# Substitutions in a minibinder against a Rhodothermus T9SS sorting domain

A leucine, flanked by another leucine and a glycine, projects from a loop beside the strands of this site. The target is the T9SS type A sorting domain-containing protein from Rhodothermus, possibly just one domain of it, and the binder is an 81-residue helical miniprotein.

Target: MDAHGVEDEVKETPKTFVVYQNYPNPFHPRTAIRFDLPEAGDVRVEVFNLLGEKVATLYEGFMSAGVGKTLRWDAVGFPSGVYFYRVSLNSRYVEVKKMVLVK

Starting binder: SLMKEKEEATKKQEKLIKEGRYQEAIDLMAEFRANLAKKYPELKPYLSEEYFSGMPKMTDEQFEKFRKDFMKKLKELEAQQ

Backbone model:
């Protein structure tokens, strides 16, 4: 049994996919959407209204794994209302949350 | 009509938000869907809270198809009124 002095690297990659509640919420009209990615891949962050119509795409593209990914939405020109945002990673990890826009 | 119900729900939500009644505005989304499912049974597959809670389990392709099918069904019902 050979012993080597090399230990595995400590990685700060999160173990789970987490989507946080936007902050501030309610928002006026700026908010931040934060999420943790347990693996690299294709990310979509989309916003929908009461009727399920897509009103914004905040991100669509590649992201590396990591904690604290942050996107901002400046909802100028949108009416006050309840919206929801959907965050997906690799079309496999998905979370949806609601947010309240106040003008 | 379906159009009128959509307009009334939107106006109610906006009023609640202006009055600072945010949780009630959120709850109105579920109430609106429950009322539509009662009045338009063919919309039921798209409107239950159990089904809406399942949205995170859909792939991007499944979700897009679901949304398109729902919007199409809404348009068809609106045209019949």
């Amino acid at each position: 049994m050979d012993a080597h002095g090399v230990e595995d690297e400590v990685k700060e990659t999160p173990k789970t996919f987490v989507v946080y509640q936007n902050y501030p919420n309610p928002f006026h009209p700026r908010t931040a959407i934060r999420f943790d990615l347990p693996e690299a891949g294709d990310v979509r962050v989309e916003v929908f209204n009461l009727l399920g119509e897509k009103v914004a795409t905040l991100y669509e593209g590649f992201m590396s794994a990591g904690v604290g990914k942050t996107l901002r939405w400046d909802a100028v020109g949108f009416p006050s209302g309840v919206y929801f945002y959907r965050v997906s990673l690799n079309s496999r990890y998905v979370e949806v949350k609601k947010m309240v826009l106040v003008k | 009509s379906l159009m009128k119900e959509k307009e009334e729900a939107t106006k109610k939500q906006e009023k609640l938000i202006k009055e600072g009644r945010y949780q009630e505005a959120i709850d109105l989304m579920a109430e609106f869907r429950a009322n539509l499912a009662k009045k338009y049974p063919e919309l039921k597959p798209y409107l239950s809270e159990e089904y809406f809670s399942g949205m995170p389990k859909m792939t991007d392709e499944q979700f897009e198809k679901f949304r398109k099918d729902f919007m199409k069904k809404l348009k068809e019902l609106e045209a019949q009124q």

All structures and outcomes here are computed, and none has been checked by experiment. Each mutant is compared with the parent, the leading design at that point. Residues belong to the binder unless marked as the target's.

## p.Tyr22Thr, p.Phe32His, p.Arg67Phe

Q: How do these substitutions in helices 2 and 5 fare?

A: Predicted affinity falls sharply. In the parent, Tyr22 covers target Pro26, Val100 and Val102, Phe32 meets target Leu50 and Leu51, and Arg67 hydrogen-bonds to the target Gly52 backbone. The mutant cannot be placed reliably, so its contacts are unknown.

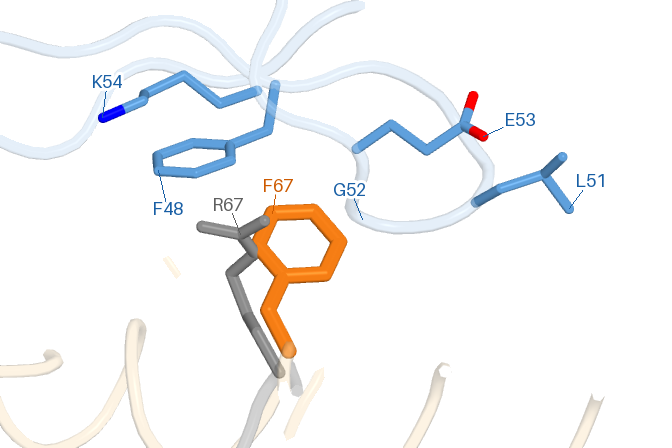
Overlaid on the parent's pose, p.Arg67Phe appears near target Phe48 and Gly52, with the old side chain gray, the new orange and target residues blue. These views use one predicted model apiece and draw its polar contacts as dashes; the description keeps to bonds found in a majority of the models.

## p.Ala25Arg, p.Phe52Trp, p.Arg67Pro, p.Phe70Arg

Q: What follows from altering helices 2, 4 and 5 together?

A: The mutant badly underperforms in silico, with no dependable pose. Parental Phe52 rests against target Phe84, while Ala25 and Phe70 graze target Val82 and Leu51, respectively. Proline may disrupt helix 5, but no substitution is isolated.

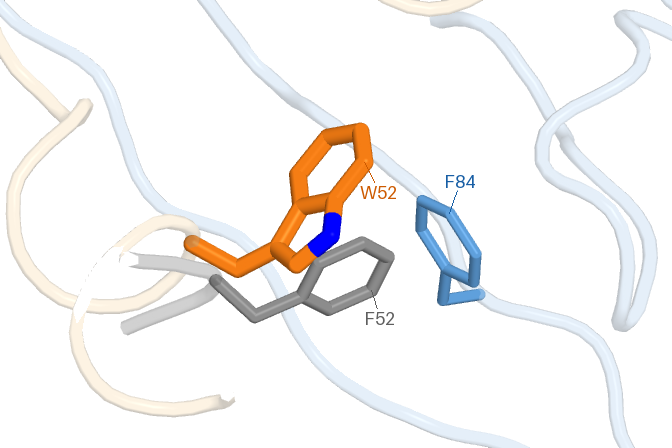
Here p.Phe52Trp is overlaid on the parent's pose beside target Phe84.

## p.Gln13Trp, p.Met29Tyr, p.Phe32Val, p.Thr59Asn

Q: What about changing helices 1 and 2, plus loop residue 59?

A: A much weaker binder is expected. Parental Gln13 hydrogen-bonds to the target Val82 backbone, and Met29 touches target Leu50, Val82 and Phe84. Aromatics could crowd this patch, though the binding mode is too uncertain to tell.

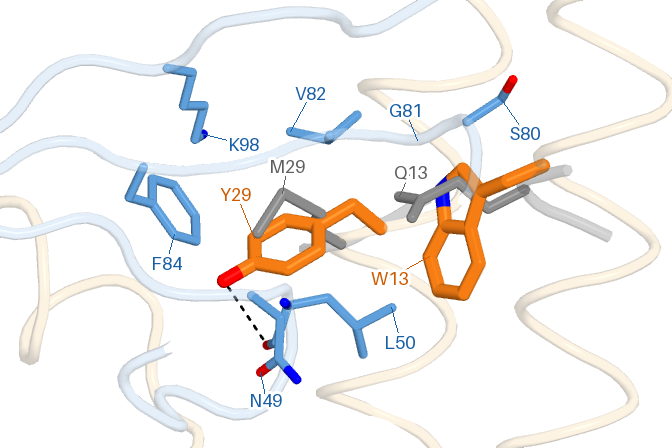
Substitutions p.Met29Tyr and p.Gln13Trp appear with target Leu50, Val82 and Phe84.

## p.Ser53Leu, p.Arg67Gln, p.Phe70Tyr

Q: How does this set in helices 4 and 5 compare?

A: It outperforms in silico and becomes the parent. Gln67 keeps arginine's hydrogen bond to target Gly52 but loses contact with target Phe48. Tyr70 settles against target Leu51 and hydrogen-bonds to its backbone, while position 53 stays off the interface. The added hydroxyl plausibly helps, though it is not tested alone.

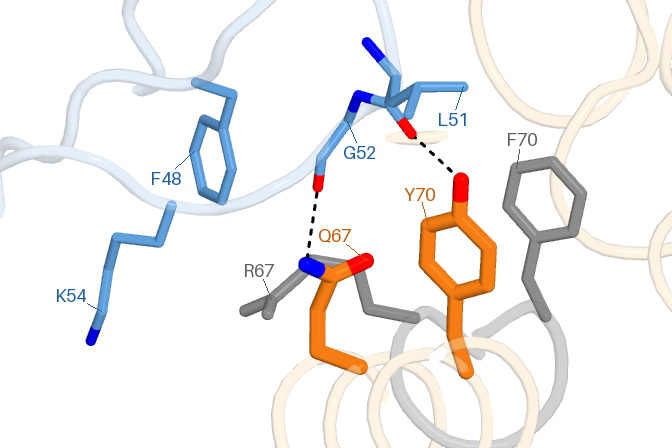
Substitutions p.Arg67Gln and p.Phe70Tyr appear with target Phe48, Leu51 and Gly52.

## p.Arg33Ala, p.Phe52Tyr, p.Tyr70Glu, p.Leu74Phe

Q: What happens when these residues around the target's leucine loop change?

A: Predicted affinity drops steeply, and no credible pose emerges. The side chains of Arg33 (helix 2) and Tyr70, which hydrogen-bond to the loop backbone, are gone. Phe52's nonpolar contacts and Leu74's contact with target Glu53 may also suffer.

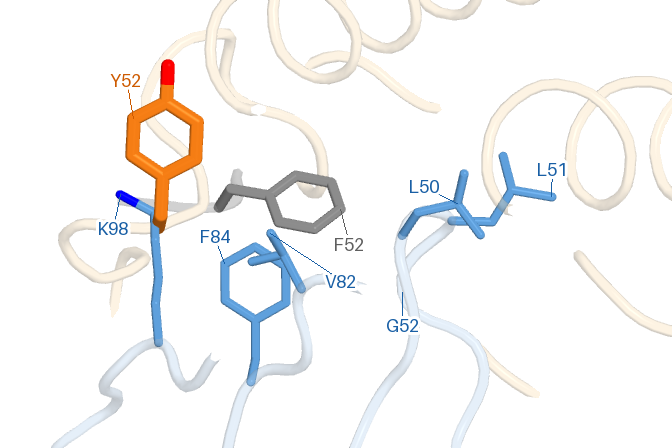
Overlaid on the parent's pose, p.Phe52Tyr appears near target Leu51, Gly52 and Phe84.

## p.Ile17Val

Q: What does trimming a methyl group from helix 1 do?

A: Predicted affinity rises, and Val17 is carried forward. It keeps isoleucine's contacts with target Ser80 and Gly81 but lets go of target Val100 and Val102. Glu14 gains a hydrogen bond to the target Ser80 backbone and Lys18 touches that serine, suggesting that a smaller residue lets the helix sit closer.

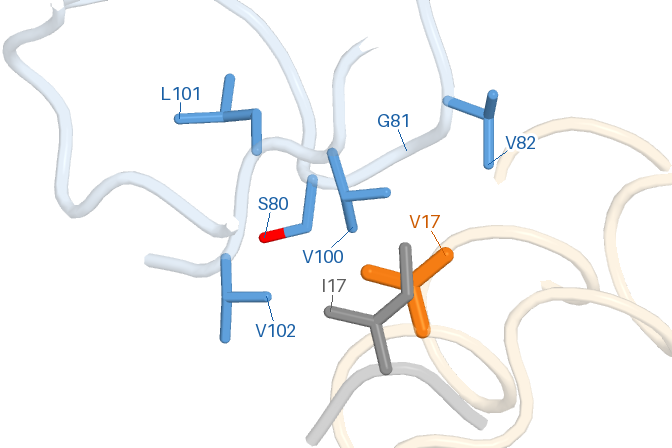
Substitution p.Ile17Val appears with target Ser80, Gly81, Val100 and Val102.

## p.Gln13Arg, p.Arg33Leu, p.Met71Gln

Q: How do these substitutions in helices 1, 2 and 5 perform?

A: The mutant is expected to bind far more weakly. Parental Gln13 and Arg33 hydrogen-bond to the backbone of target Val82 and Leu50, respectively, and Met71 touches target Glu53. Leucine cannot replace arginine's bond, but without a trustworthy pose the cause stays open.

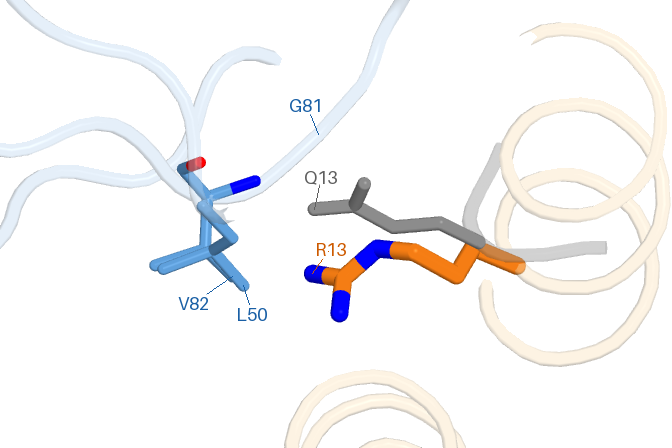
Here p.Gln13Arg is overlaid on the parent's pose near target Gly81 and Val82.

## p.Gln13Met

Q: Can methionine stand in for glutamine in helix 1?

A: Predicted affinity falls. Met13 touches target Leu50, Gly81 and Val82 but forfeits the backbone hydrogen bond, and Glu14 loses its bond to target Ser80. Extra nonpolar contact apparently does not repay these losses.

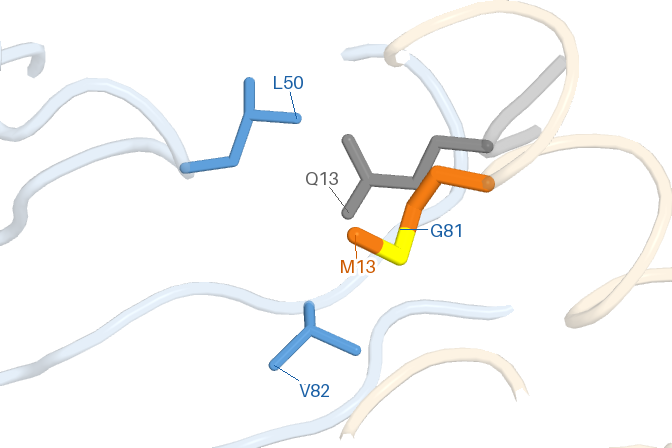
Substitution p.Gln13Met appears with target Leu50, Gly81 and Val82.

## p.Val17Ile, p.Pro56Asp, p.Tyr70Phe

Q: What comes of two reversions plus an aspartate in helix 4?

A: The combination underperforms in silico by a wide margin. Ile17 regains target Val102, but the Glu14 and Tyr70 hydrogen bonds vanish. Asp56 extends beyond proline's contact with target Val96 to target Val94 and Glu95, a potentially unfavorable setting for an acid.

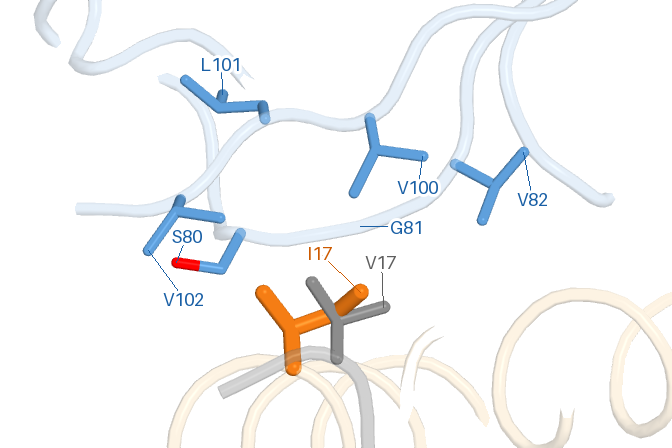
Substitution p.Val17Ile appears with target Ser80, Gly81 and Val102.

## p.Val17Tyr

Q: How does an aromatic ring fare here in helix 1?

A: Predicted affinity plunges. Tyr17 reaches target Val82 and Val100 but leaves target Ser80, as do Glu14's hydrogen bond and Lys18. With valine ahead of both isoleucine and tyrosine, space seems limited.

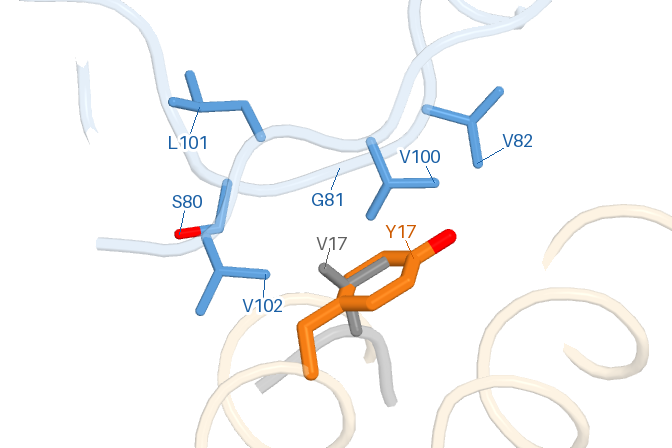
Substitution p.Val17Tyr appears with target Ser80, Gly81, Val82 and Val100.

## p.Glu8Lys, p.Pro56Asp, p.Tyr70Phe

Q: What if the same changes at 56 and 70 accompany a lysine in helix 1?

A: A weaker binder is expected. Position 8 remains off the interface, Asp56 again meets target Glu95, and Phe70 touches target Leu51 without hydrogen-bonding. Glu14's bond also disappears, so the blame cannot be apportioned.

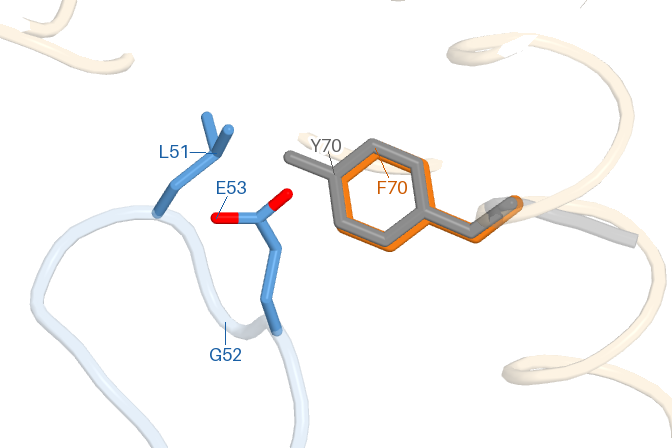
Substitution p.Tyr70Phe appears with target Leu51, Gly52 and Glu53.

## p.Pro56Ala

Q: What does alanine do at this helix 4 position?

A: Predicted affinity holds about level, and Pro56 stays. Alanine preserves the contact with target Val96, and the Met55 backbone gains a hydrogen bond to target Arg86. The proline ring appears dispensable.

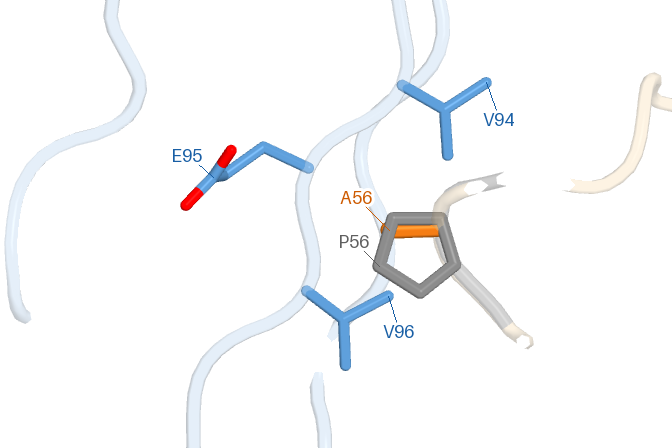
Substitution p.Pro56Ala appears with target Val94, Glu95 and Val96.

## p.Leu47Glu

Q: How does a charge in helix 3 fare?

A: The mutant roughly ties in silico and is not kept. Leucine only brushes target Leu51 and glutamate makes no lasting contact, so little seems at stake.

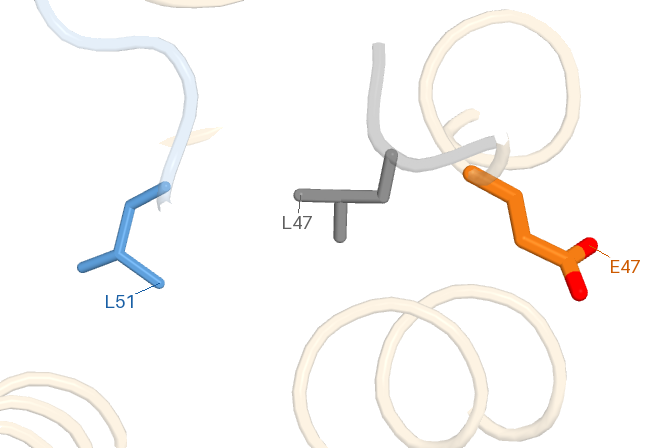
Substitution p.Leu47Glu appears with target Leu51.

## p.Tyr51Leu

Q: What follows from replacing this helix 4 aromatic?

A: Similar binding is expected, and the parent stands. Tyrosine skims target Gly52, and leucine skims target Leu51 and Gly52, consistent with a peripheral role.

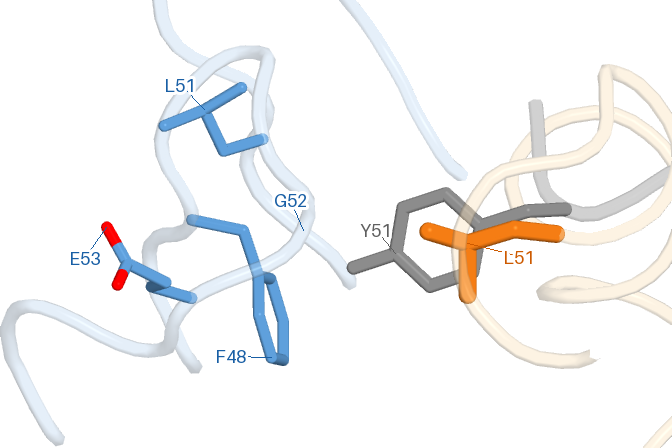
Substitution p.Tyr51Leu appears with target Leu51 and Gly52.

## p.Lys6Phe, p.Gln13Tyr, p.Phe52His

Q: How do new rings in helices 1 and 4 compare?

A: Predicted affinity falls a long way, and the pose is unresolved. Lys6's salt bridge to target Glu53 becomes impossible, Gln13's amide is removed, and a more polar ring replaces the one against target Leu50 and Phe84. Any of these could contribute.

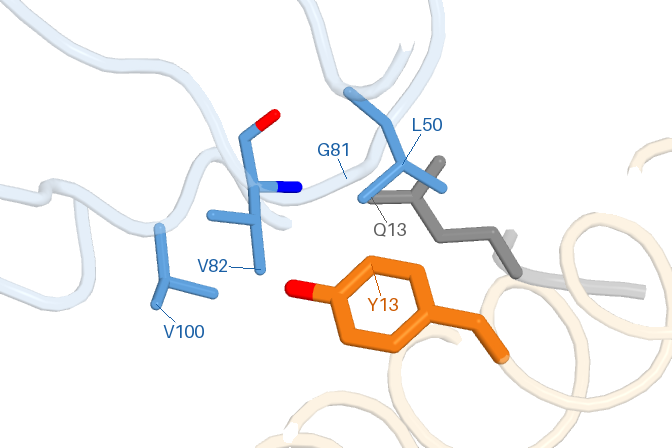
Substitution p.Gln13Tyr appears with target Leu50, Gly81 and Val82.

## p.Gln13Met, p.Glu14Ile, p.Tyr22Glu, p.Tyr70Phe

Q: What results from exchanging these polar side chains in helices 1, 2 and 5?

A: The mutant greatly underperforms in silico. Positions 13, 14 and 70 lose their hydrogen bonds to the target backbone, and Glu22 keeps target Val100 but loses target Pro26. The drop exceeds that of p.Gln13Met alone, implying further harm from the rest.

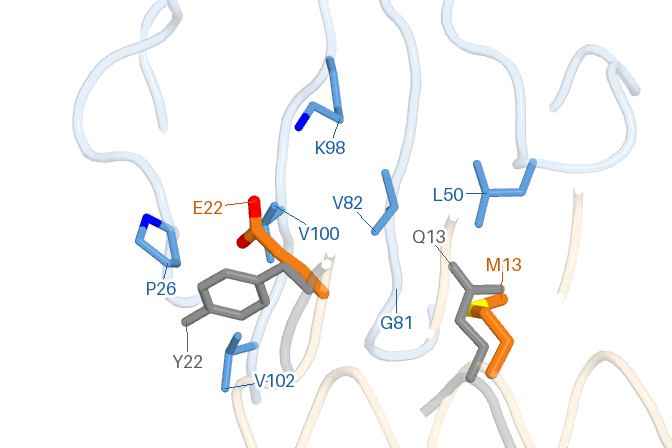
Substitutions p.Gln13Met and p.Tyr22Glu appear with target Pro26, Val82 and Val100.

## p.Asn35Glu, p.Leu53Lys, p.Gly54Met, p.Glu64Arg

Q: How does this group in helices 2, 4 and 5 perform?

A: A stronger binder is expected, and all the substitutions are kept. Positions 35, 53 and 54 make no sustained target contact. Arg64 touches target Arg44 but trades glutamate's salt bridge for like charges near target Arg44 and Arg86. Met55 gains target Phe84, while Asp60 loses a hydrogen bond to target Ser91. These contacts do not readily explain the gain; replacing glycine might steady helix 4.

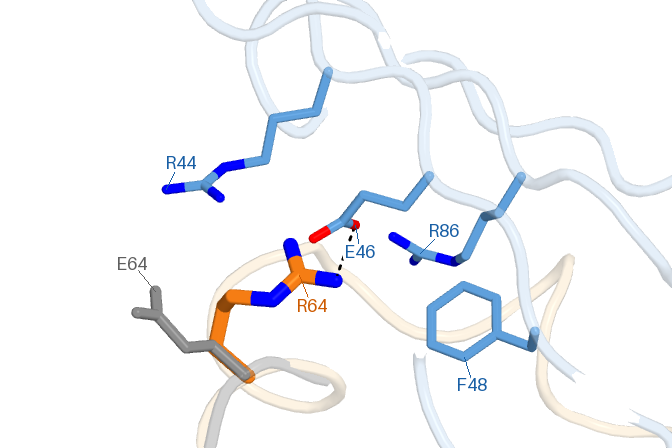
Substitution p.Glu64Arg appears with target Arg44, Glu46 and Arg86.

## p.Glu14Ile, p.Tyr22Glu, p.Pro56Asp, p.Phe63Ile

Q: What happens with these substitutions in helices 1, 2, 4 and 5?

A: Predicted affinity collapses, with no reliable placement. The mutant gives up Glu14's hydrogen-bonding group and Phe63's ring against target Phe48 and Arg86, and puts acids at positions that faced nonpolar residues. Their separate effects are unknown.

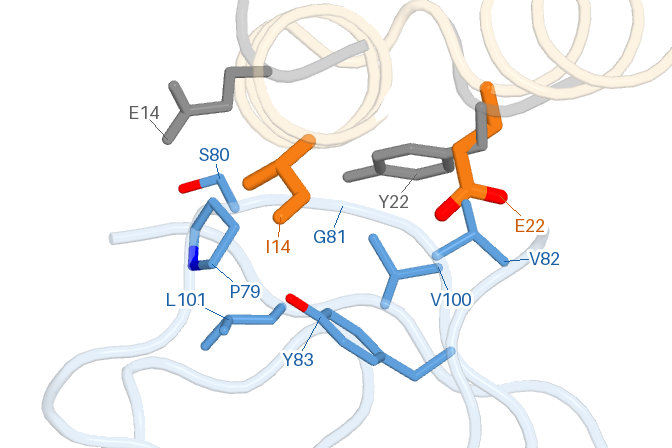
Overlaid on the parent's pose, p.Tyr22Glu and p.Glu14Ile appear near target Pro79, Ser80 and Val100.

## What this target wants

The best design carries p.Ile17Val, p.Asn35Glu, p.Ser53Lys, p.Gly54Met, p.Glu64Arg, p.Arg67Gln and p.Phe70Tyr. It far outperforms the start in silico, with a confidently modelled interface.

Final binder: SLMKEKEEATKKQEKLVKEGRYQEAIDLMAEFRAELAKKYPELKPYLSEEYFKMMPKMTDEQFRKFQKDYMKKLKELEAQQ

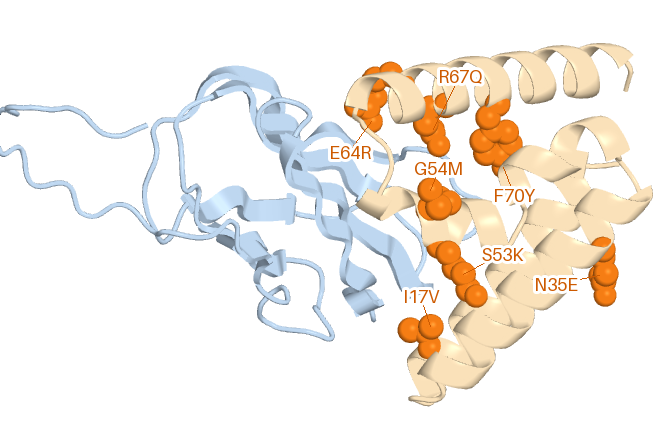
The final complex shows the target in pale blue and the binder in pale orange, with side chains that differ from the start as orange spheres.

The predictions favor side chains that hydrogen-bond to the target backbone: Gln13 to target Val82, Glu14 to target Ser80, and Arg33, Gln67 and Tyr70 to the target's Leu50–Gly52 loop. They also favor a small residue at 17, over target Gly81. Only positions 13 and 17 among these are tested singly.

The modelled interface adds nonpolar cover from Tyr22 on target Pro26 and Val100, Met29 and Phe32 on target Leu51, Phe52 and Met55 on target Phe84, and Phe63 on target Phe48. Lys6 and Asp60 pair with target Glu53 and Arg86, respectively. Positions 47 and 51 tolerate the changes tried, and 56 accepts alanine.

The predictions argue against bulk at 17 and methionine at 13. Less certainly, since the evidence comes from combined substitutions, they disfavor acids at 22 or 56 and loss of the Tyr70 hydroxyl.